Nanobody design against the flagellar protein FlgN

The nanobody covers a mostly helical surface of FlgN from Lachnospiraceae, where two stretches distant in sequence present leucines and valines among polar and charged residues. All structures and effects on binding here are computed, so they are presumably reasonable guesses rather than measurements.

Target sequence: MNEELLLEILKQYRKQYNHVNEISRITRELETALQRNDTVSVQLLLGMRGEEMAEADGCRKNIRILSENVQEEDRERMERLLCAEPEVIRMEEGLTRQESSFLNQISDMHQKIKGILKAVVEVDKVLSKRLAGEKSYYVS

Starting nanobody: QLQLVESGGGLVQAGGSMRLSCAASGSVNSFYMGWHRQAPGKQRELVAAIFLLAINYDDSVKGRFTISRDNTKNTVYLQMNSLKVEDTAVYYCARGVVDRNLTLYWGQGTQVTVSS

Modelled complex:
């Protein structure tokens, strides 16, 4: 495994984590703006969230590109270990201390990102159901 | 001025598949986008909607229909599989603007007819 490659992947996960935290914060503000019928803030917050989503997606694409830029001999190992549970990483033979450290930090970031996005999706479902379940307004 | 143009409707045999497209003149990324349908003698009803990261389906189409969007083309799709005669309806694309209330802007509709 290339330690410099793992570090670059970790940097992308950290960047993605920052964008996902912003998505979560903006989503909470969006709920508040909707509750108080603040149309100007709603439109601004929807736009801001869209920008953060695009940045997070960029990070995901960069991670994919980096993870595919490995020597053929490391490809199976990368697939097994990237974002693996800590016990899987701990049991893997032949990892340097620094490789294990980066893989554990990557795993930690990945789990944090998943948790935040899961919560955001649940809020989105509530907002979508509220909008979809309301009586339709026809533009005449 | 918002425009929504549906395409892809027509006649299909039961069990078949069909894909509807809705091209919007503006962004679909941050808006409620939905497919609704109206069968003869019935009220218009929600089929599928996408808003932010959430996707919702009417129970009658869940597992058979898939809504998706392509933000680079400002287009929303409805993939309809395992079609049944009861899916026969005019299908409308709707774009929602979220303010104090949800305000829906409708396309002209596209006929989907499922024959046995």
């Amino acid at each position: 495994m290339n330690e410099e490659l793992l570090l670059e992947i970790l940097k992308q996960y950290r960047k993605q984590y920052n964008h996902v935290n912003e998505i979560s914060r903006i989503t909470r503000e969006l709920e508040t703006a909707l509750q108080r019928n603040d149309t100007v803030s709603v439109q601004l917050l929807l736009g801001m969230r869209g920008e953060e989503m695009a940045e997070a997606d960029g990070c995901r694409k960069n991670i994919r590109i980096l993870s595919e830029n490995v020597q053929e001999e490391d490809r199976e190992r990368m697939e097994r270990l990237l974002c693996a549970e800590p016990e899987v990483i701990r049991m893997e033979e032949g990892l340097t201390r620094q490789e294990s450290s980066f893989l554990n930090q990557i795993s930690d970031m990945h789990q944090k990102i998943k948790g935040i996005l899961k919560a955001v999706v649940e809020v989105d479902k509530v907002l979508s159901k509220r909008l979809a379940g309301e009586k339709s307004y026809y533009v005449s | 001025q918002l425009q929504l143009v549906e395409s892809g409707g027509g006649l299909v045999q039961a069990g078949g598949s069909m894909r509807l497209s809705c091209a919007a003149s503006g962004s679909v990324n941050s808006f409620y986008m939905g497919w609704h349908r109206q069968a003869p003698g019935k009220q218009r009803e929600l089929v599928a909607a996408i808003f932010l990261l959430a996707i919702n389906y009417d129970d009658s189409v869940k597992g058979r229909f898939t809504i998706s969007r392509d933000n680079t083309k400002n287009t929303v799709y409805l993939q309809m599989n395992s079609l049944k005669v009861e899916d026969t309806a005019v299908y409308y694309c709707a774009r929602g603007v979220v303010d104090r209330n949800l305000t829906l802007y409708w396309g002209q509709g596209t006929q989907v007819t499922v024959s046995s």

Each mutant is compared with the parent sequence, meaning the best design so far. Changes are always in the nanobody, and FlgN residues are marked as the target's.

1. Problem: What does L52V/L53Y do in CDR2? Solution: It is predicted to impair binding and is dropped. In the parent sequence, L52 rests against target L46, R49 and D124, and L53 against target M53 and V121. The mutant cannot be placed reliably, so contacts do not reveal which change matters.

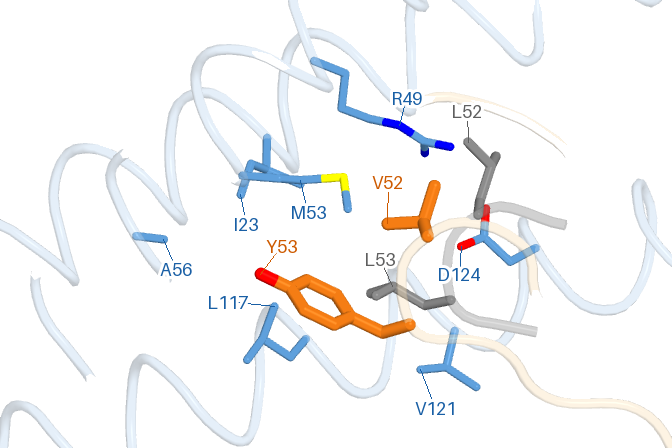
L52V/L53Y near target R49, M53, V121 and D124, with old side chains gray, new ones orange and target residues blue. In every panel, a dashed line is a polar contact in that particular model; the text follows the consensus of the predictions, so the two can differ.

2. Problem: How does S30Y/R100P/L102G, spanning CDR1 and CDR3, fare? Solution: It ranks lower and is discarded. S30 and R100 only graze the target, whereas L102 meets target L131. No dependable pose emerges, but glycine removes a hydrophobic side chain and proline may reshape the loop.

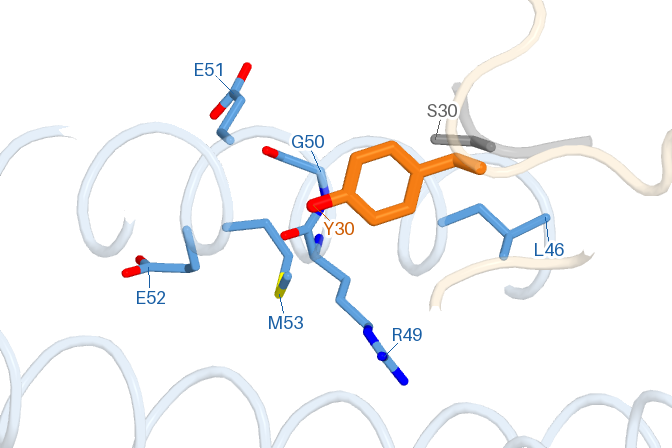
S30Y, overlaid on the parent's pose, near target L46, R49 and G50.

3. Problem: What follows from F51Y/L53W/N56L in CDR2? Solution: The combination is predicted to be deleterious and is rejected. F51 lies against target L46, L127 and S128, and N56 hydrogen-bonds to that serine. Leucine cannot make this bond, and the larger aromatics may crowd the site, although the new arrangement is uncertain.

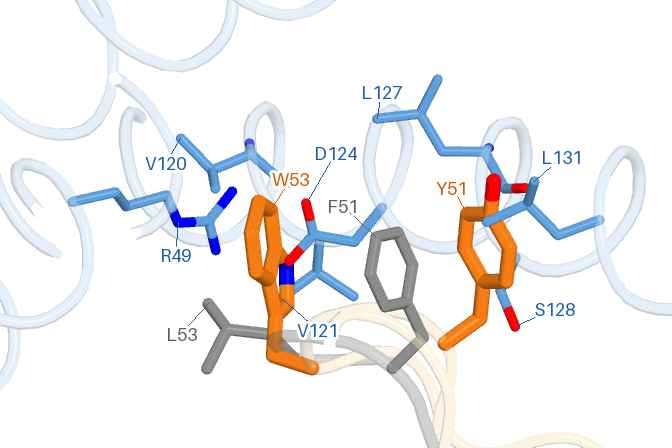
F51Y/L53W, overlaid on the parent's pose, near target V121, D124, L127 and S128.

4. Problem: How does N56T/V98F compare? Solution: It ranks far higher and becomes the parent sequence. In CDR3, V98 contacts target V42 and Q43, while F98 reaches target L34, L127, R130 and L131. T56 loses the hydrogen bond to target S128. Burying a ring among leucines plausibly drives the gain, though neither change is tested alone.

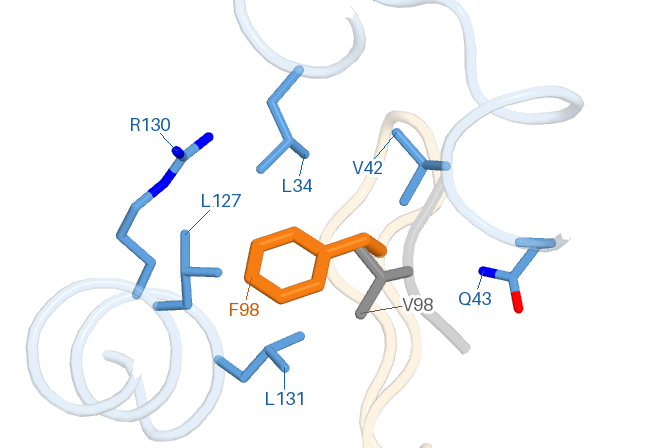
V98F among target L34, V42, L127 and L131.

5. Problem: What is the effect of T56N/L102I/T103R? Solution: It is predicted to improve binding, and all three changes carry forward. In CDR3, I102 keeps the contact with target L131 and adds target T39. R103 brushes target L131, where T103 had no steady partner, and the restored N56 grazes target Y137. The binder also shifts: S30 hydrogen-bonds to target R49 and F31 meets target L46 and G47, while L53 loses its backbone bond to target D124. No single change can take the credit.

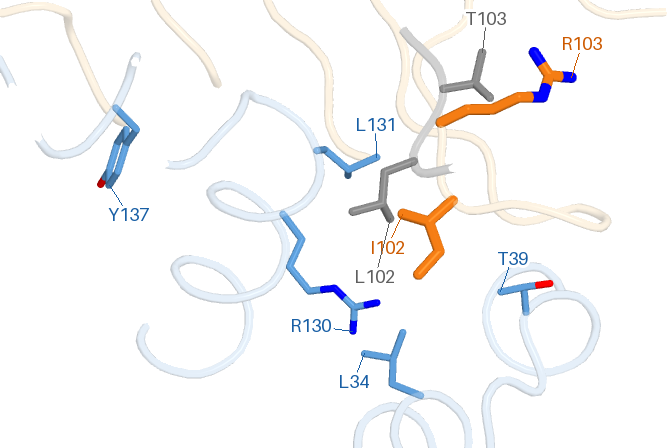
L102I/T103R near target L34, T39 and L131.

6. Problem: What happens with F51V in CDR2? Solution: It is predicted to be very harmful, so F51 stays. The mutant has no convincing placement. Valine is hydrophobic but probably too short to bridge target L46, L127 and S128 as the ring does.

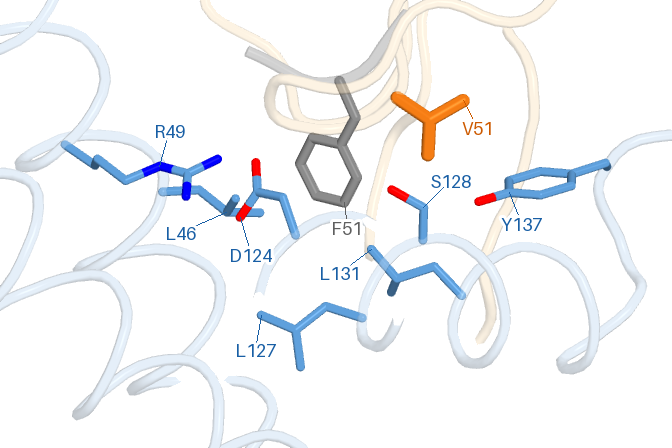
F51V near target L46, L127 and S128.

7. Problem: Where does F31I/F98V/R103K rank? Solution: Far lower, leaving the parent sequence unchanged. F98 spans target L34, T39, V42, Q43, L46 and L131, whereas V98 retains only target T39 and V42. In CDR1, I31 makes glancing contacts in place of the ring's packing. K103 reaches target S140, but the shifted binder loses hydrogen bonds from N29 and S30. Losing the rings is a likely cause.

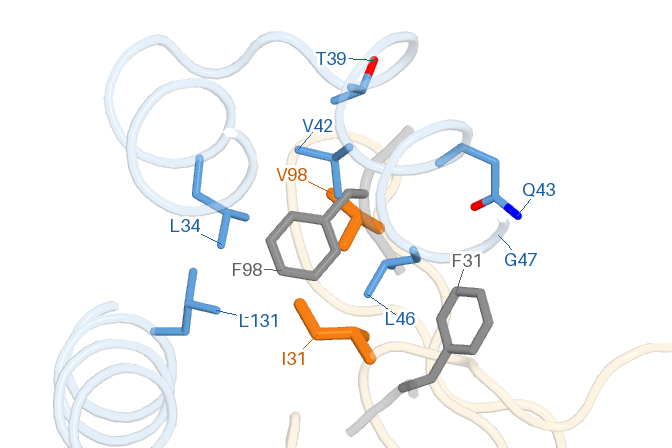
F31I/F98V near target L34, V42, L46 and G47.

8. Problem: What does A54V do in CDR2? Solution: It is predicted to diminish binding and is not kept. Valine retains alanine's contacts with target D124 and K125 and adds target V121, so the contacts do not explain the decline.

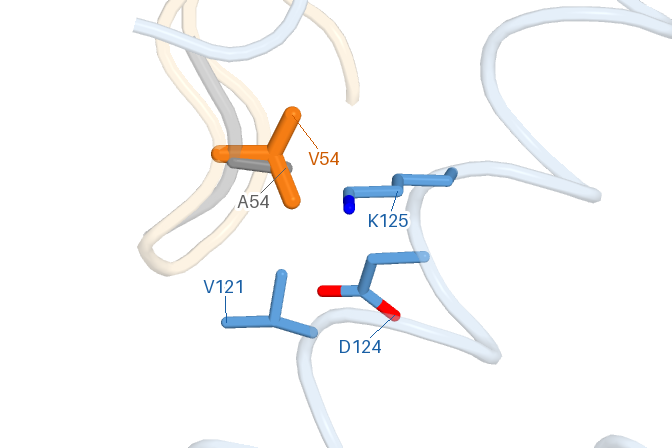
A54V beside target V121, D124 and K125.

9. Problem: How does F51R fare? Solution: It is predicted to be strongly deleterious and is rejected. No reliable pose is found. Although target D124 is nearby, a charged group presumably suits the space between target L46 and L127 much less than a nonpolar ring.

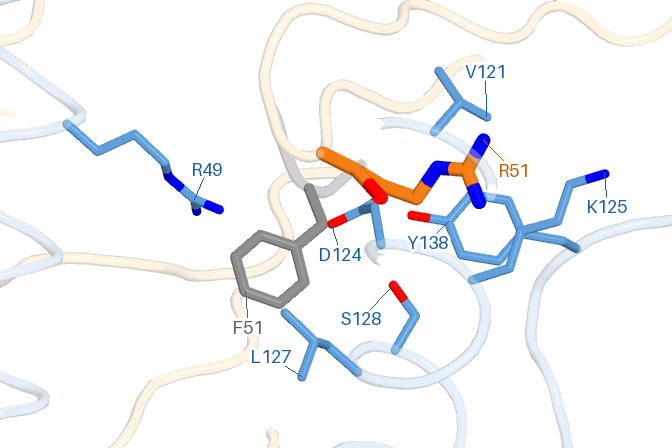
F51R near target R49, D124, L127 and S128.

10. Problem: What comes of restoring two starting residues with F98V/I102L? Solution: The mutant ranks far lower and is dropped. Its placement is unresolved, but it gives up the broad reach of F98 and alters the side chain lying against target T39 and L131. Sharing F98V with mutant 7, it again points toward the ring without isolating it.

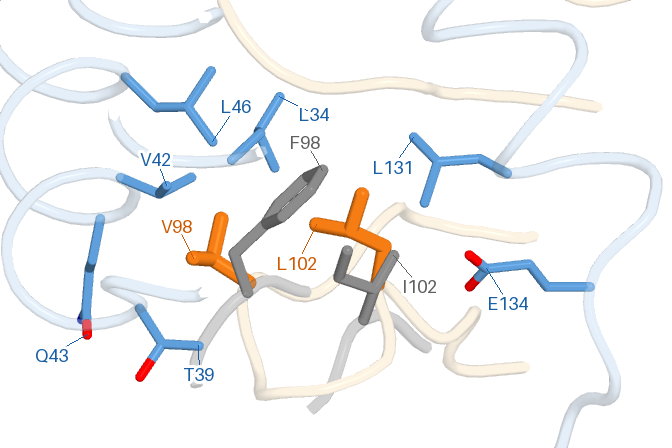
F98V/I102L near target L34, T39, V42 and L131.

11. Problem: What is the effect of R103N in CDR3? Solution: It is predicted to impair binding severely, so R103 remains. Arginine only brushes target L131, yet the mutant lacks a trustworthy pose. That light contact does not explain the loss; an effect on loop shape or charge is possible.

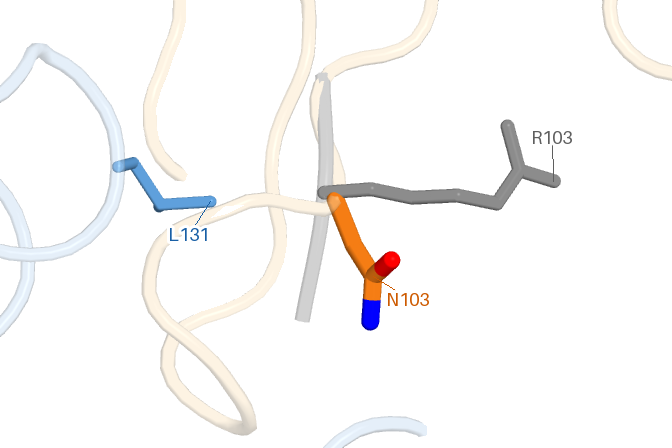
R103N, overlaid on the parent's pose, beside target L131.

12. Problem: How does F51I compare? Solution: It ranks far lower and is discarded. I51 keeps target S128 but loses target L46 and L127. The binder moves, and S30 loses its hydrogen bonds to target L46 and R49. As with valine, hydrophobicity without the ring's size and shape appears insufficient.

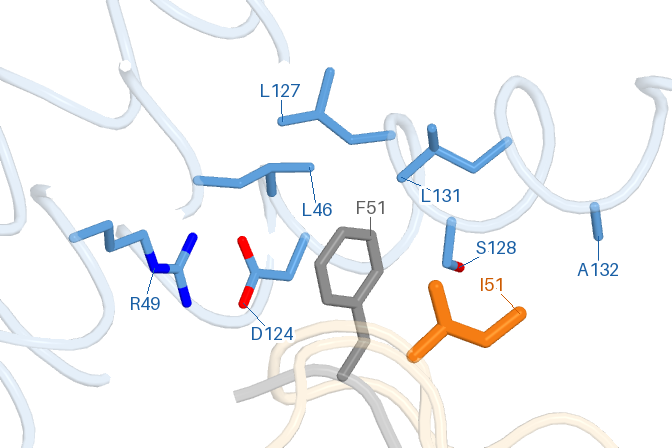
F51I near target L46, L127, S128 and L131.

13. Problem: What happens with L52G in CDR2? Solution: It is predicted to be beneficial and joins the parent sequence. Leucine presses against target R49 and M53, which glycine merely skims. As the binder resettles, F51 gains target L131, and L53 meets target V120 and regains its backbone bond to target D124. L53 gives up target M53 and L117, and F98 its backbone bond to target Q43. Less bulk or more flexibility may let the loop seat better.

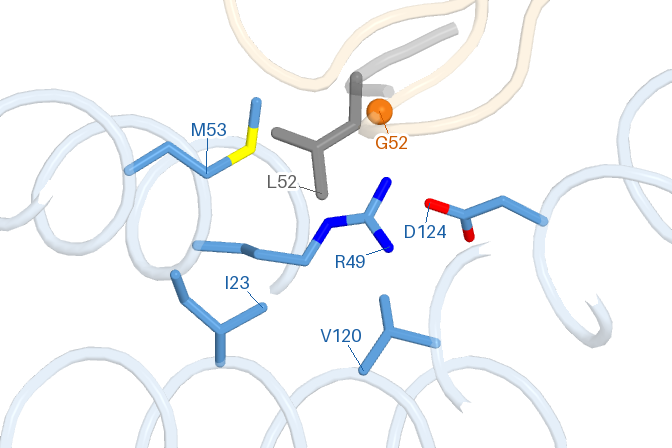
L52G near target R49, M53, V120 and D124.

14. Problem: What follows from N56Y/D99Q? Solution: The pair is predicted to be harmful and is set aside. N56, now hydrogen-bonded to target S128 again, gives way to a tyrosine with no stable partner. In CDR3, Q99 preserves the backbone bond to target T39, making position 56 the likelier cause.

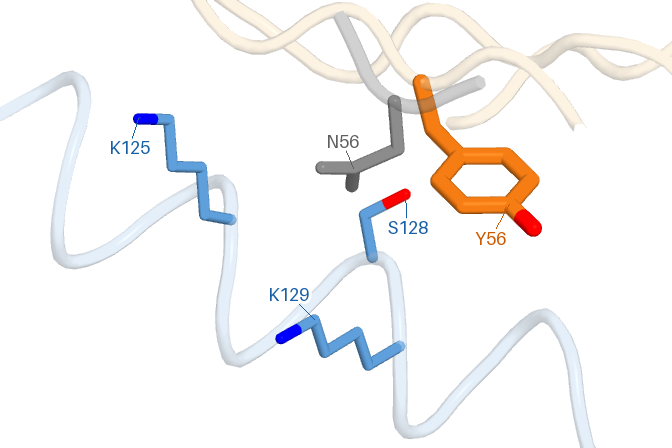
N56Y near target K125, S128 and K129.

15. Problem: What does G52A/F98L/D99E do? Solution: It is predicted to diminish binding greatly and is not adopted. L98 contacts target T39 and V42 but loses the ring's packing against target L34, L46 and L131. A52 meets target M53, while L53 loses target V120 and its bond to target D124. E99 keeps the backbone bond to target T39. Either loop could account for the decline.

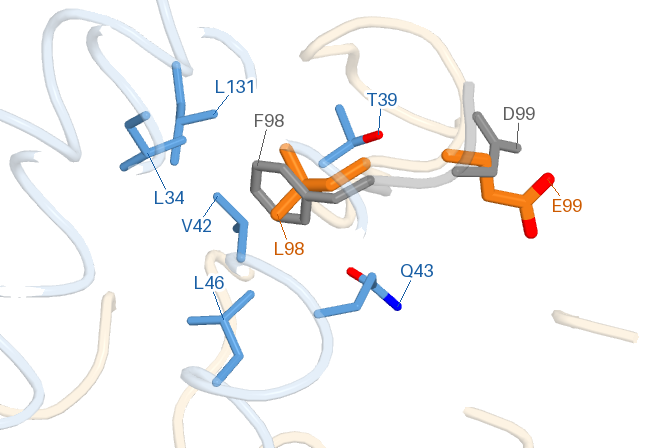
F98L/D99E near target L34, T39, V42, L46 and L131.

The best design is mutant 13, which carries L52G/V98F/L102I/T103R, ranks far higher than the start and has a confidently predicted interface.

Final sequence: QLQLVESGGGLVQAGGSMRLSCAASGSVNSFYMGWHRQAPGKQRELVAAIFGLAINYDDSVKGRFTISRDNTKNTVYLQMNSLKVEDTAVYYCARGVFDRNIRLYWGQGTQVTVSS

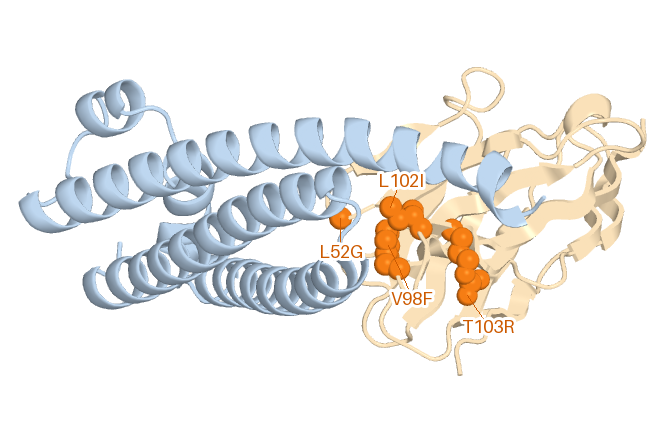
The final complex, with the target pale blue, the binder pale orange and side chains that differ from the start as orange spheres.

The predictions favor phenylalanines at binder positions 51 and 98, covering the target's leucine patch of L34, L46, L127 and L131. Single changes support F51, while the case for F98 rests on combinations. F31, Y32 and I102 extend the packing. Around it, N29, S30 and N56 supply hydrogen bonds, as do the backbones of L53 and D99. The predictions also favor glycine at 52, alanine over valine at 54, and arginine over asparagine at 103. They argue against aliphatic or positively charged replacements at 51 and, less directly, against smaller side chains at 31 and 98 or bulky ones at 56.